# Mutational analysis of a minibinder against a DUF6036 domain-containing protein

The target was a DUF6036 domain-containing protein from Paenibacillaceae.

Target sequence: MRSAEILRYLEKINEQLKQQQLHGEICLFGGAVMCLVLQSRDSTKDVDAIFAPTREFYAIIKNVADEYRLPADWLNNAVKGFVSSRHDVQLYRRLSHLDIFAASPQYMLAMKCLAARTYESKDVDDIRFLLQYLNIRTAEQALSVVEQFYPQHRVLPRTAYLLEELLNH

Starting minibinder: SDEGLTPAERLRRRMLQGPVGPFEYHDLVIEAIIAETERRFPGASPARQQEIIERAIELFAHDHDPDHADVEAFVSVAAR

This is the structural model for those sequences.
């Protein structure tokens, strides 16, 4: 799914919100932010987001998937397993019935480091991009960013090992 | 008071005290999962507890009920 397709589908969500006389909010994470905001790559498999009103969004997501023959999870909120109350998001675009926010580069880095289970190439590539984008040069600096968003008990030993591997060479 | 309440019971009580934003709600669910796992499996190794926590968080991440995170069920299924 490319940046232009993501924007087109968000406009379709806005149209359905309008038809239902609802106002929605969506906060983008993951590959959608990498594509639309940071432009580090031009495609992503799915759109990771937090959205409200949640129940109505589930129905709208299904309608868009049916219309454009997309996977059922083309837009999903599985990222809710990795969010924090110390979030940092910024307005990306305001439509008539939909406000679109994106996670900041710092929050994106923290979340990707927290969520990383293995050294899979795509997640590691995004982390490397974010580290360079933010001019972060040591594992200690990177861990400091992670700890801005997550209490220390949420930061797993593998997160520290990943950052040491990426930065202390 | 929260004396004698499990982490899952504390979460339900907190939700009765008033609405929270979606980031705060999801964070409270995750913290309840961590605490419930530690309560139910205190003798498990740190690695085993972490495995249960991660599996339970994955169950939460794919749950589509926006109003009712069943933390006890997530931890029970994750521990199997």
């Amino acid at each position: 799914m490319r940046s232009a397709e993501i924007l087109r589908y968000l406009e379709k969500i806005n149209e359905q919100l309008k038809q239902q006389q609802l106002h929605g909010e969506i906060c983008l994470f993951g590959g959608a932010v990498m594509c639309l905001v940071l432009q580090s790559r031009d495609s992503t498999k799915d759109v990771d987001a937090i959205f409200a009103p949640t129940r109505e969004f589930y129905a709208i997501i299904k309608n868009v998937a049916d219309e454009y023959r997309l996977p059922a999870d083309w837009l999903n909120n599985a990222v809710k397993g990795f969010v924090s109350s110390r979030h940092d998001v910024q307005l990306y675009r305001r439509l008539s019935h939909l406000d679109i926010f994106a996670a900041s580069p710092q929050y994106m880095l923290a979340m990707k480091c927290l969520a990383a289970r293995t050294y899979e190439s795509k997640d590691v590539d995004d982390i490397r991009f974010l580290l360079q984008y933010l001019n972060i040069r040591t594992a200690e600096q990177a861990l400091s960013v992670v700890e801005q968003f997550y209490p220390q008990h949420r930061v797993l030993p593998r997160t520290a090992y990943l950052l040491e591997e990426l930065l202390n060479h | 008071s929260d004396e004698g309440l499990t982490p899952a019971e504390r979460l339900r009580r907190r939700m009765l005290q008033g609405p929270v934003g979606p980031f705060e709600y999801h964070d409270l669910v995750i913290e309840a999962i961590i605490a419930e796992t530690e309560r139910r499996f205190p003798g498990a190794s740190p690695a085993r507890q972490q495995e249960i926590i991660e599996r339970a968080i994955e169950l939460f991440a794919h749950d589509h009920d926006p109003d009712h995170a069943d933390v006890e069920a997530f931890v029970s299924v994750a521990a199997r």

All structures and outcomes below were computed from predicted interfaces rather than measured.

## Helices 2 and 3 and their adjoining loops

The first candidate, E31Q/Q50L/E54K, was predicted to recognise the target far less well than the starting design. Binder E31, in helix 2, had hydrogen-bonded to target H153 and formed a salt bridge with R154. In helix 3, Q50 had rested against target L156, while E54 paired with R117 and R158. The candidate could not be placed reliably, but removing two acids and adding a lysine plausibly suited this arginine-rich surface poorly.

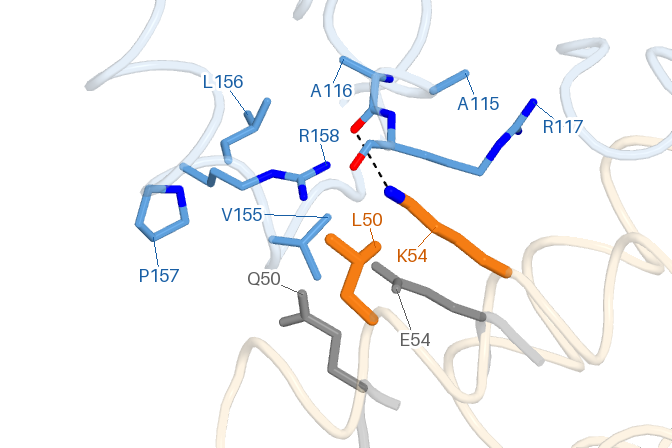
Binder mutations E54K and Q50L near target R117, L156 and R158, with old side chains gray, new ones orange and target residues blue. Here and below, any dashes link polar atoms that lie close in one sampled model; the text goes by what most predictions agree on, which may be fewer bonds.

I30T/A61V amounted to a large loss in modelled binding. Binder I30, in helix 2, had lain against target G81 and R154; A61, in helix 3, had touched target A78 and made a backbone hydrogen bond to K80. No dependable complex emerged. Threonine may have covered the glycine less well, or valine may have crowded A78.

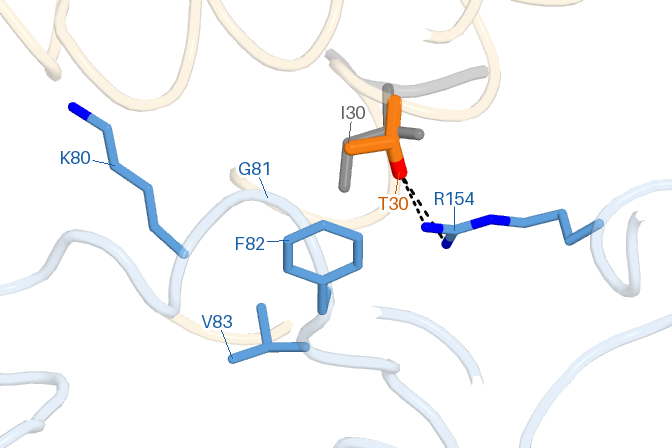
Binder I30T beside target K80, G81 and R154.

For P22N/F23Y/E54K, the computed verdict was much worse. In helix 2, N22 retained the proline's contact with target I50 and added a hydrogen bond to the F51 backbone. Y23 kept the phenylalanine's neighbours, target C27, F29, V83 and H87, and also reached I50. K54, however, lost both salt bridges, making charge reversal a likely, though unisolated, cause.

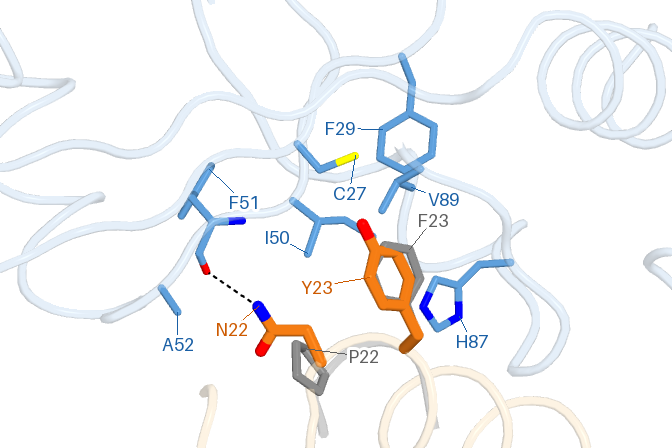
Binder F23Y and P22N among target C27, F29, I50, F51 and H87.

Against the working design, still the original, D27S/I30N was predicted to bind far worse. Binder D27, in helix 2, had contacted target S84 and S85 and paired with R154; serine kept only S85, hydrogen-bonding to its backbone. N30 hydrogen-bonded to the backbone of target K80 and G81 but left R154. These polar contacts apparently could not replace the lost packing and charge pairing.

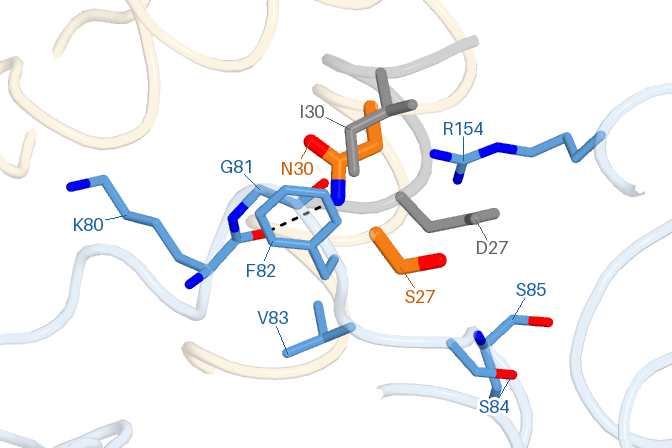
Binder I30N and D27S near target K80, G81, S85 and R154.

By the model's reckoning, I30V/H64Y was a much weaker binder. The mutations shortened the side chain over target G81 and enlarged a loop residue that had touched target Y58. Because the candidate's position was uncertain, contacts could not explain the result.

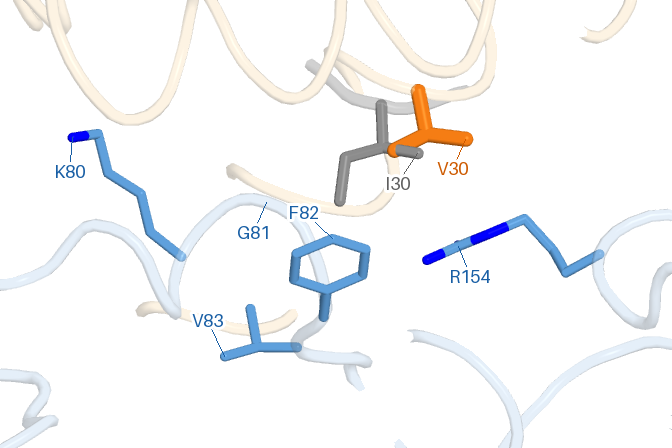
Binder I30V near target G81 and R154, with the variant laid onto the earlier design's pose.

With D27E/I30A in place, predicted binding fell sharply. E27 hydrogen-bonded to target S85 but lost the R154 salt bridge, as did binder E31. A30 only grazed target G81 and R154. Since glycine has no side chain, a bulky nonpolar partner was probably needed to fill the space above it.

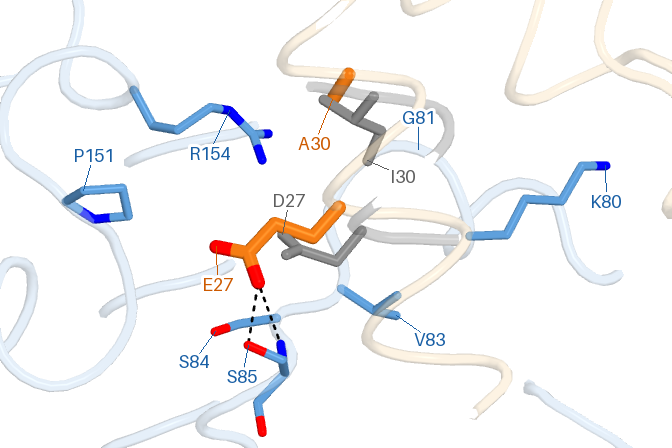
Binder D27E and I30A near target G81, S84, S85 and R154.

G18S/L28M was predicted to improve recognition. Neither loop position 18 nor helix 2 position 28 contacted the target consistently, before or after mutation. Binder F23 gained contact with target I50, but the same had occurred with D27S/I30N, so the contacts left the improvement unexplained. This candidate became the working design.

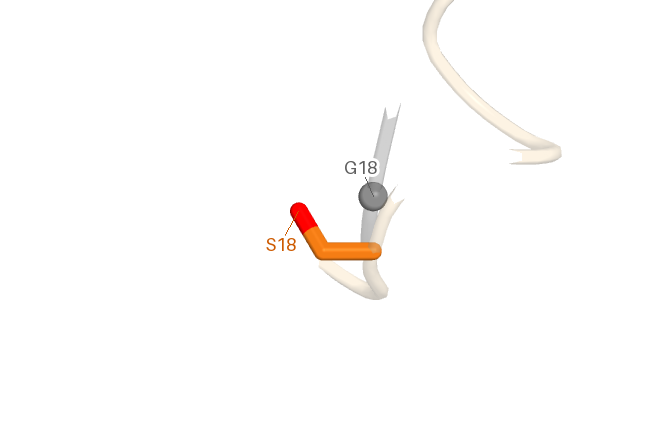
Binder G18S, with no target residue close enough to be drawn.

## Contacts around target K80 and H87

I30D/Q50V/F60D represented a severe loss in computed binding. Binder F60, in helix 3, had lain along target K80 and hydrogen-bonded to it through the backbone, while Q50 had met target L156. The model found no reliable arrangement. Placing aspartates at two nonpolar contact positions, 30 and 60, probably made both costly to bury.

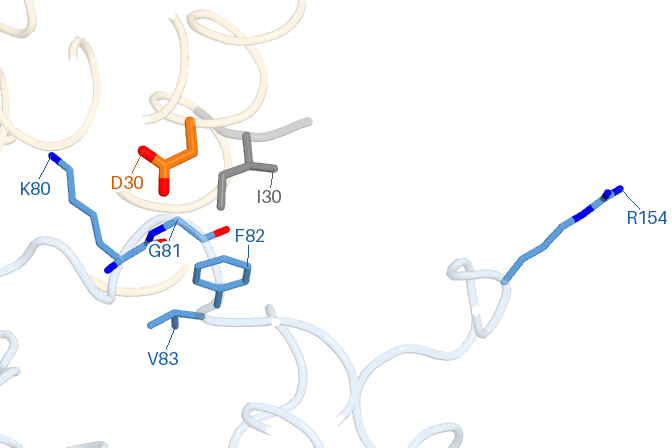
Binder I30D beside target K80, G81 and R154.

The prediction for F23S/E24G/F60Y was far worse. S23 hydrogen-bonded to target H87 but gave up C27, F29, I50 and V83, and G24 lost the glutamate's marginal contact with H87. Y60 preserved the interactions with target K80. Vacating the hydrophobic patch seemed the likeliest cause, although glycine could also have loosened helix 2.

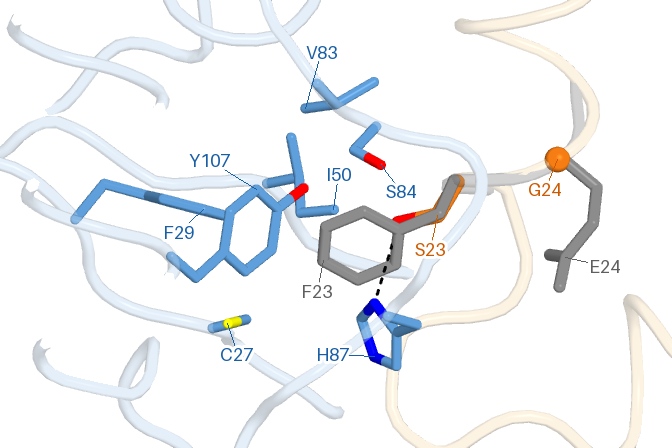
Binder F23S and E24G near target C27, F29, I50, V83 and H87.

Relative to the working design, H26L/E31Y was expected to bind much more weakly. In helix 2, L26 kept the histidine's contacts with target I50, K80 and V83. Y31 lost both H153 and R154, and binder D27 also parted from R154. Leaving that arginine without either acidic partner offered a plausible explanation.

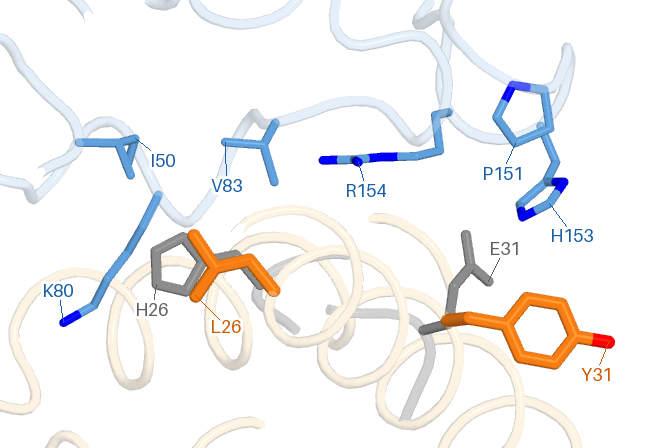
Binder H26L and E31Y near target I50, K80, V83, H153 and R154.

The model rated H26Y/D27E/E58D about as good a binder as the working design, which was retained. Y26 met the same target residues as histidine, and position 58, in helix 3, still made no lasting contact. E27 again exchanged the R154 salt bridge for hydrogen bonds to target S85. Tolerance of that exchange here suggested that I30A had been the more damaging mutation in D27E/I30A.

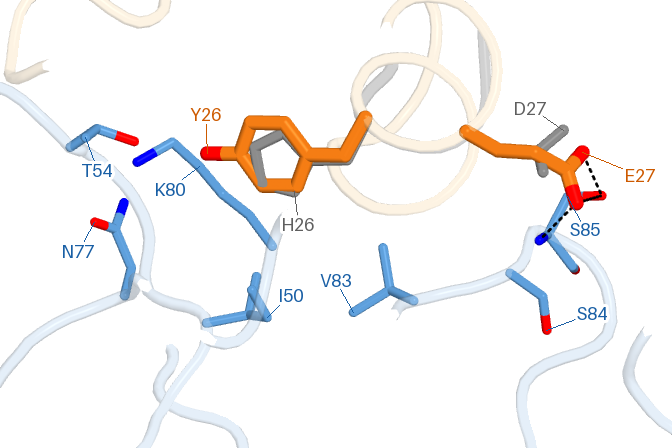
Binder H26Y and D27E near target I50, K80, V83, S84 and S85.

## The loop after helix 3 and the region around position 22

With H26Y/H64W/D65E in place, modelled binding rose. Y26 preserved its position's contacts, and E65, like the aspartate, only brushed target R55, now also grazing Y58. Whereas H64 had touched only target Y58, W64 extended to I61, D73 and N76, and binder P66 also met Y58. The broad indole ring was the probable source of the gain, although it was not tested alone. All three mutations entered the working design.

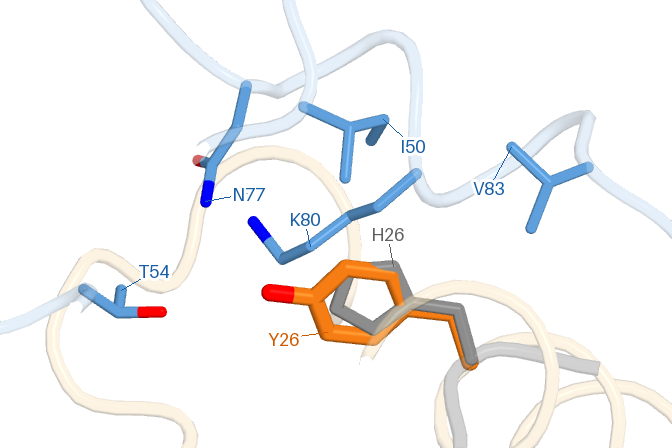
Binder H26Y near target I50, K80 and V83.

P22S/Y26L was predicted to impair recognition severely. Both original binder residues had contacted target I50, with Y26 also meeting K80 and V83. The candidate had no trustworthy placement. Losing the rigid proline or the aromatic ring may have unsettled the start of helix 2.

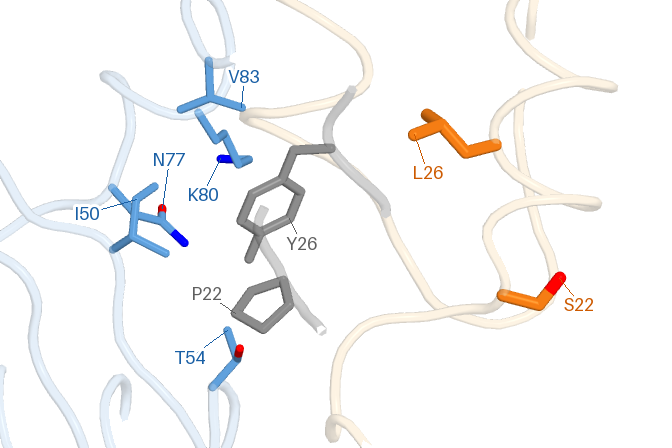
Binder Y26L and P22S near target I50, K80 and V83, with the variant laid onto the earlier design's pose.

V20I/W64E/F74Y was a plain loss for predicted binding. Loop residue I20 gained contact with target H87, while position 74, in helix 4, remained uninvolved. E64 kept target Y58 and formed a salt bridge with K62, but relinquished I61, D73 and N76. Binder P66 lost target Y58, and D67 its salt bridge with R55. Broad coverage at position 64 therefore appeared more useful than a new charge pair.

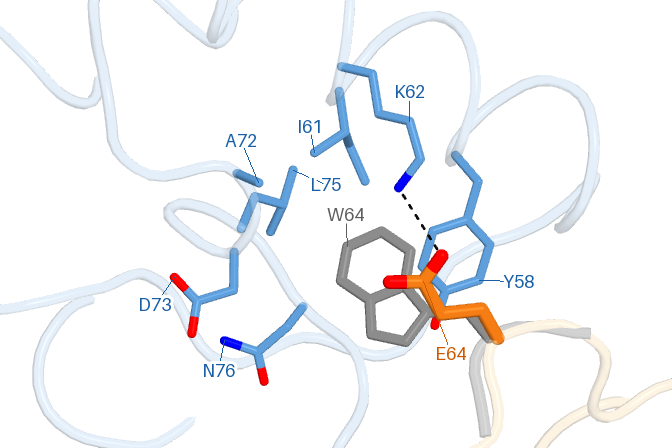
Binder W64E among target Y58, I61, K62, D73 and N76.

For P19I/V20I, the computed verdict was essentially no difference. Neither loop position had engaged the target steadily. I19 now reached target E25, I26 and C27, I20 skimmed H87, and binder Y26 hydrogen-bonded to target N77. These additions brought no evident benefit, and the working design was retained.

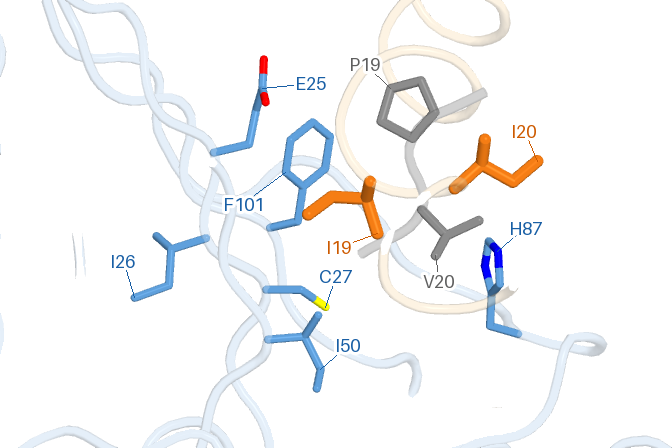
Binder P19I and V20I near target E25, I26, C27 and H87, with the old binder laid onto the new pose.

## Requirements of the target surface

The best design carried G18S/H26Y/L28M/H64W/D65E. It was predicted to bind far better than the start, with a confidently modelled interface.

Final minibinder: SDEGLTPAERLRRRMLQSPVGPFEYYDMVIEAIIAETERRFPGASPARQQEIIERAIELFAHDWEPDHADVEAFVSVAAR

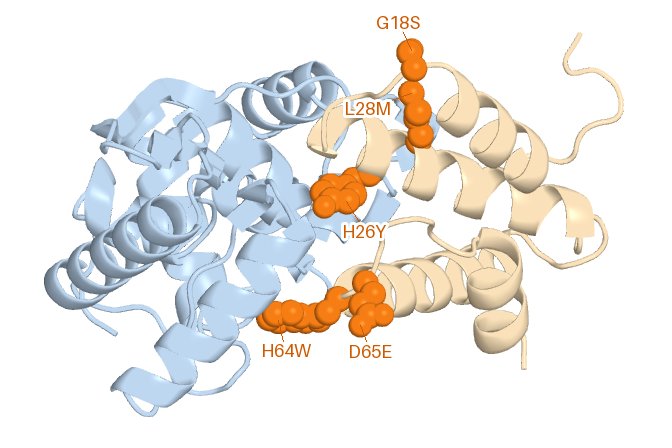
The final complex, with the target pale blue, the binder pale orange and side chains differing from the start as orange spheres.

Although mutations were always tested in combination, the predictions favored a nonpolar centre flanked by acids. Binder F23 filled the patch formed by target C27, F29, I50, V83 and H87, supported by P22 and a ring, histidine or tyrosine, at 26. I30 covered target G81, F60 and A61 held K80, and a large aromatic at 64 suited the surface around target Y58.

The predictions also favored glutamates at binder positions 31 and 54, facing target R154 and R158, with either acid tolerated at 27. They argued against smaller or polar residues at 30, a small polar residue at 23, loss of the acid at 31 and a positive charge at 54. New hydrogen bonds or salt bridges did not appear to compensate for lost packing.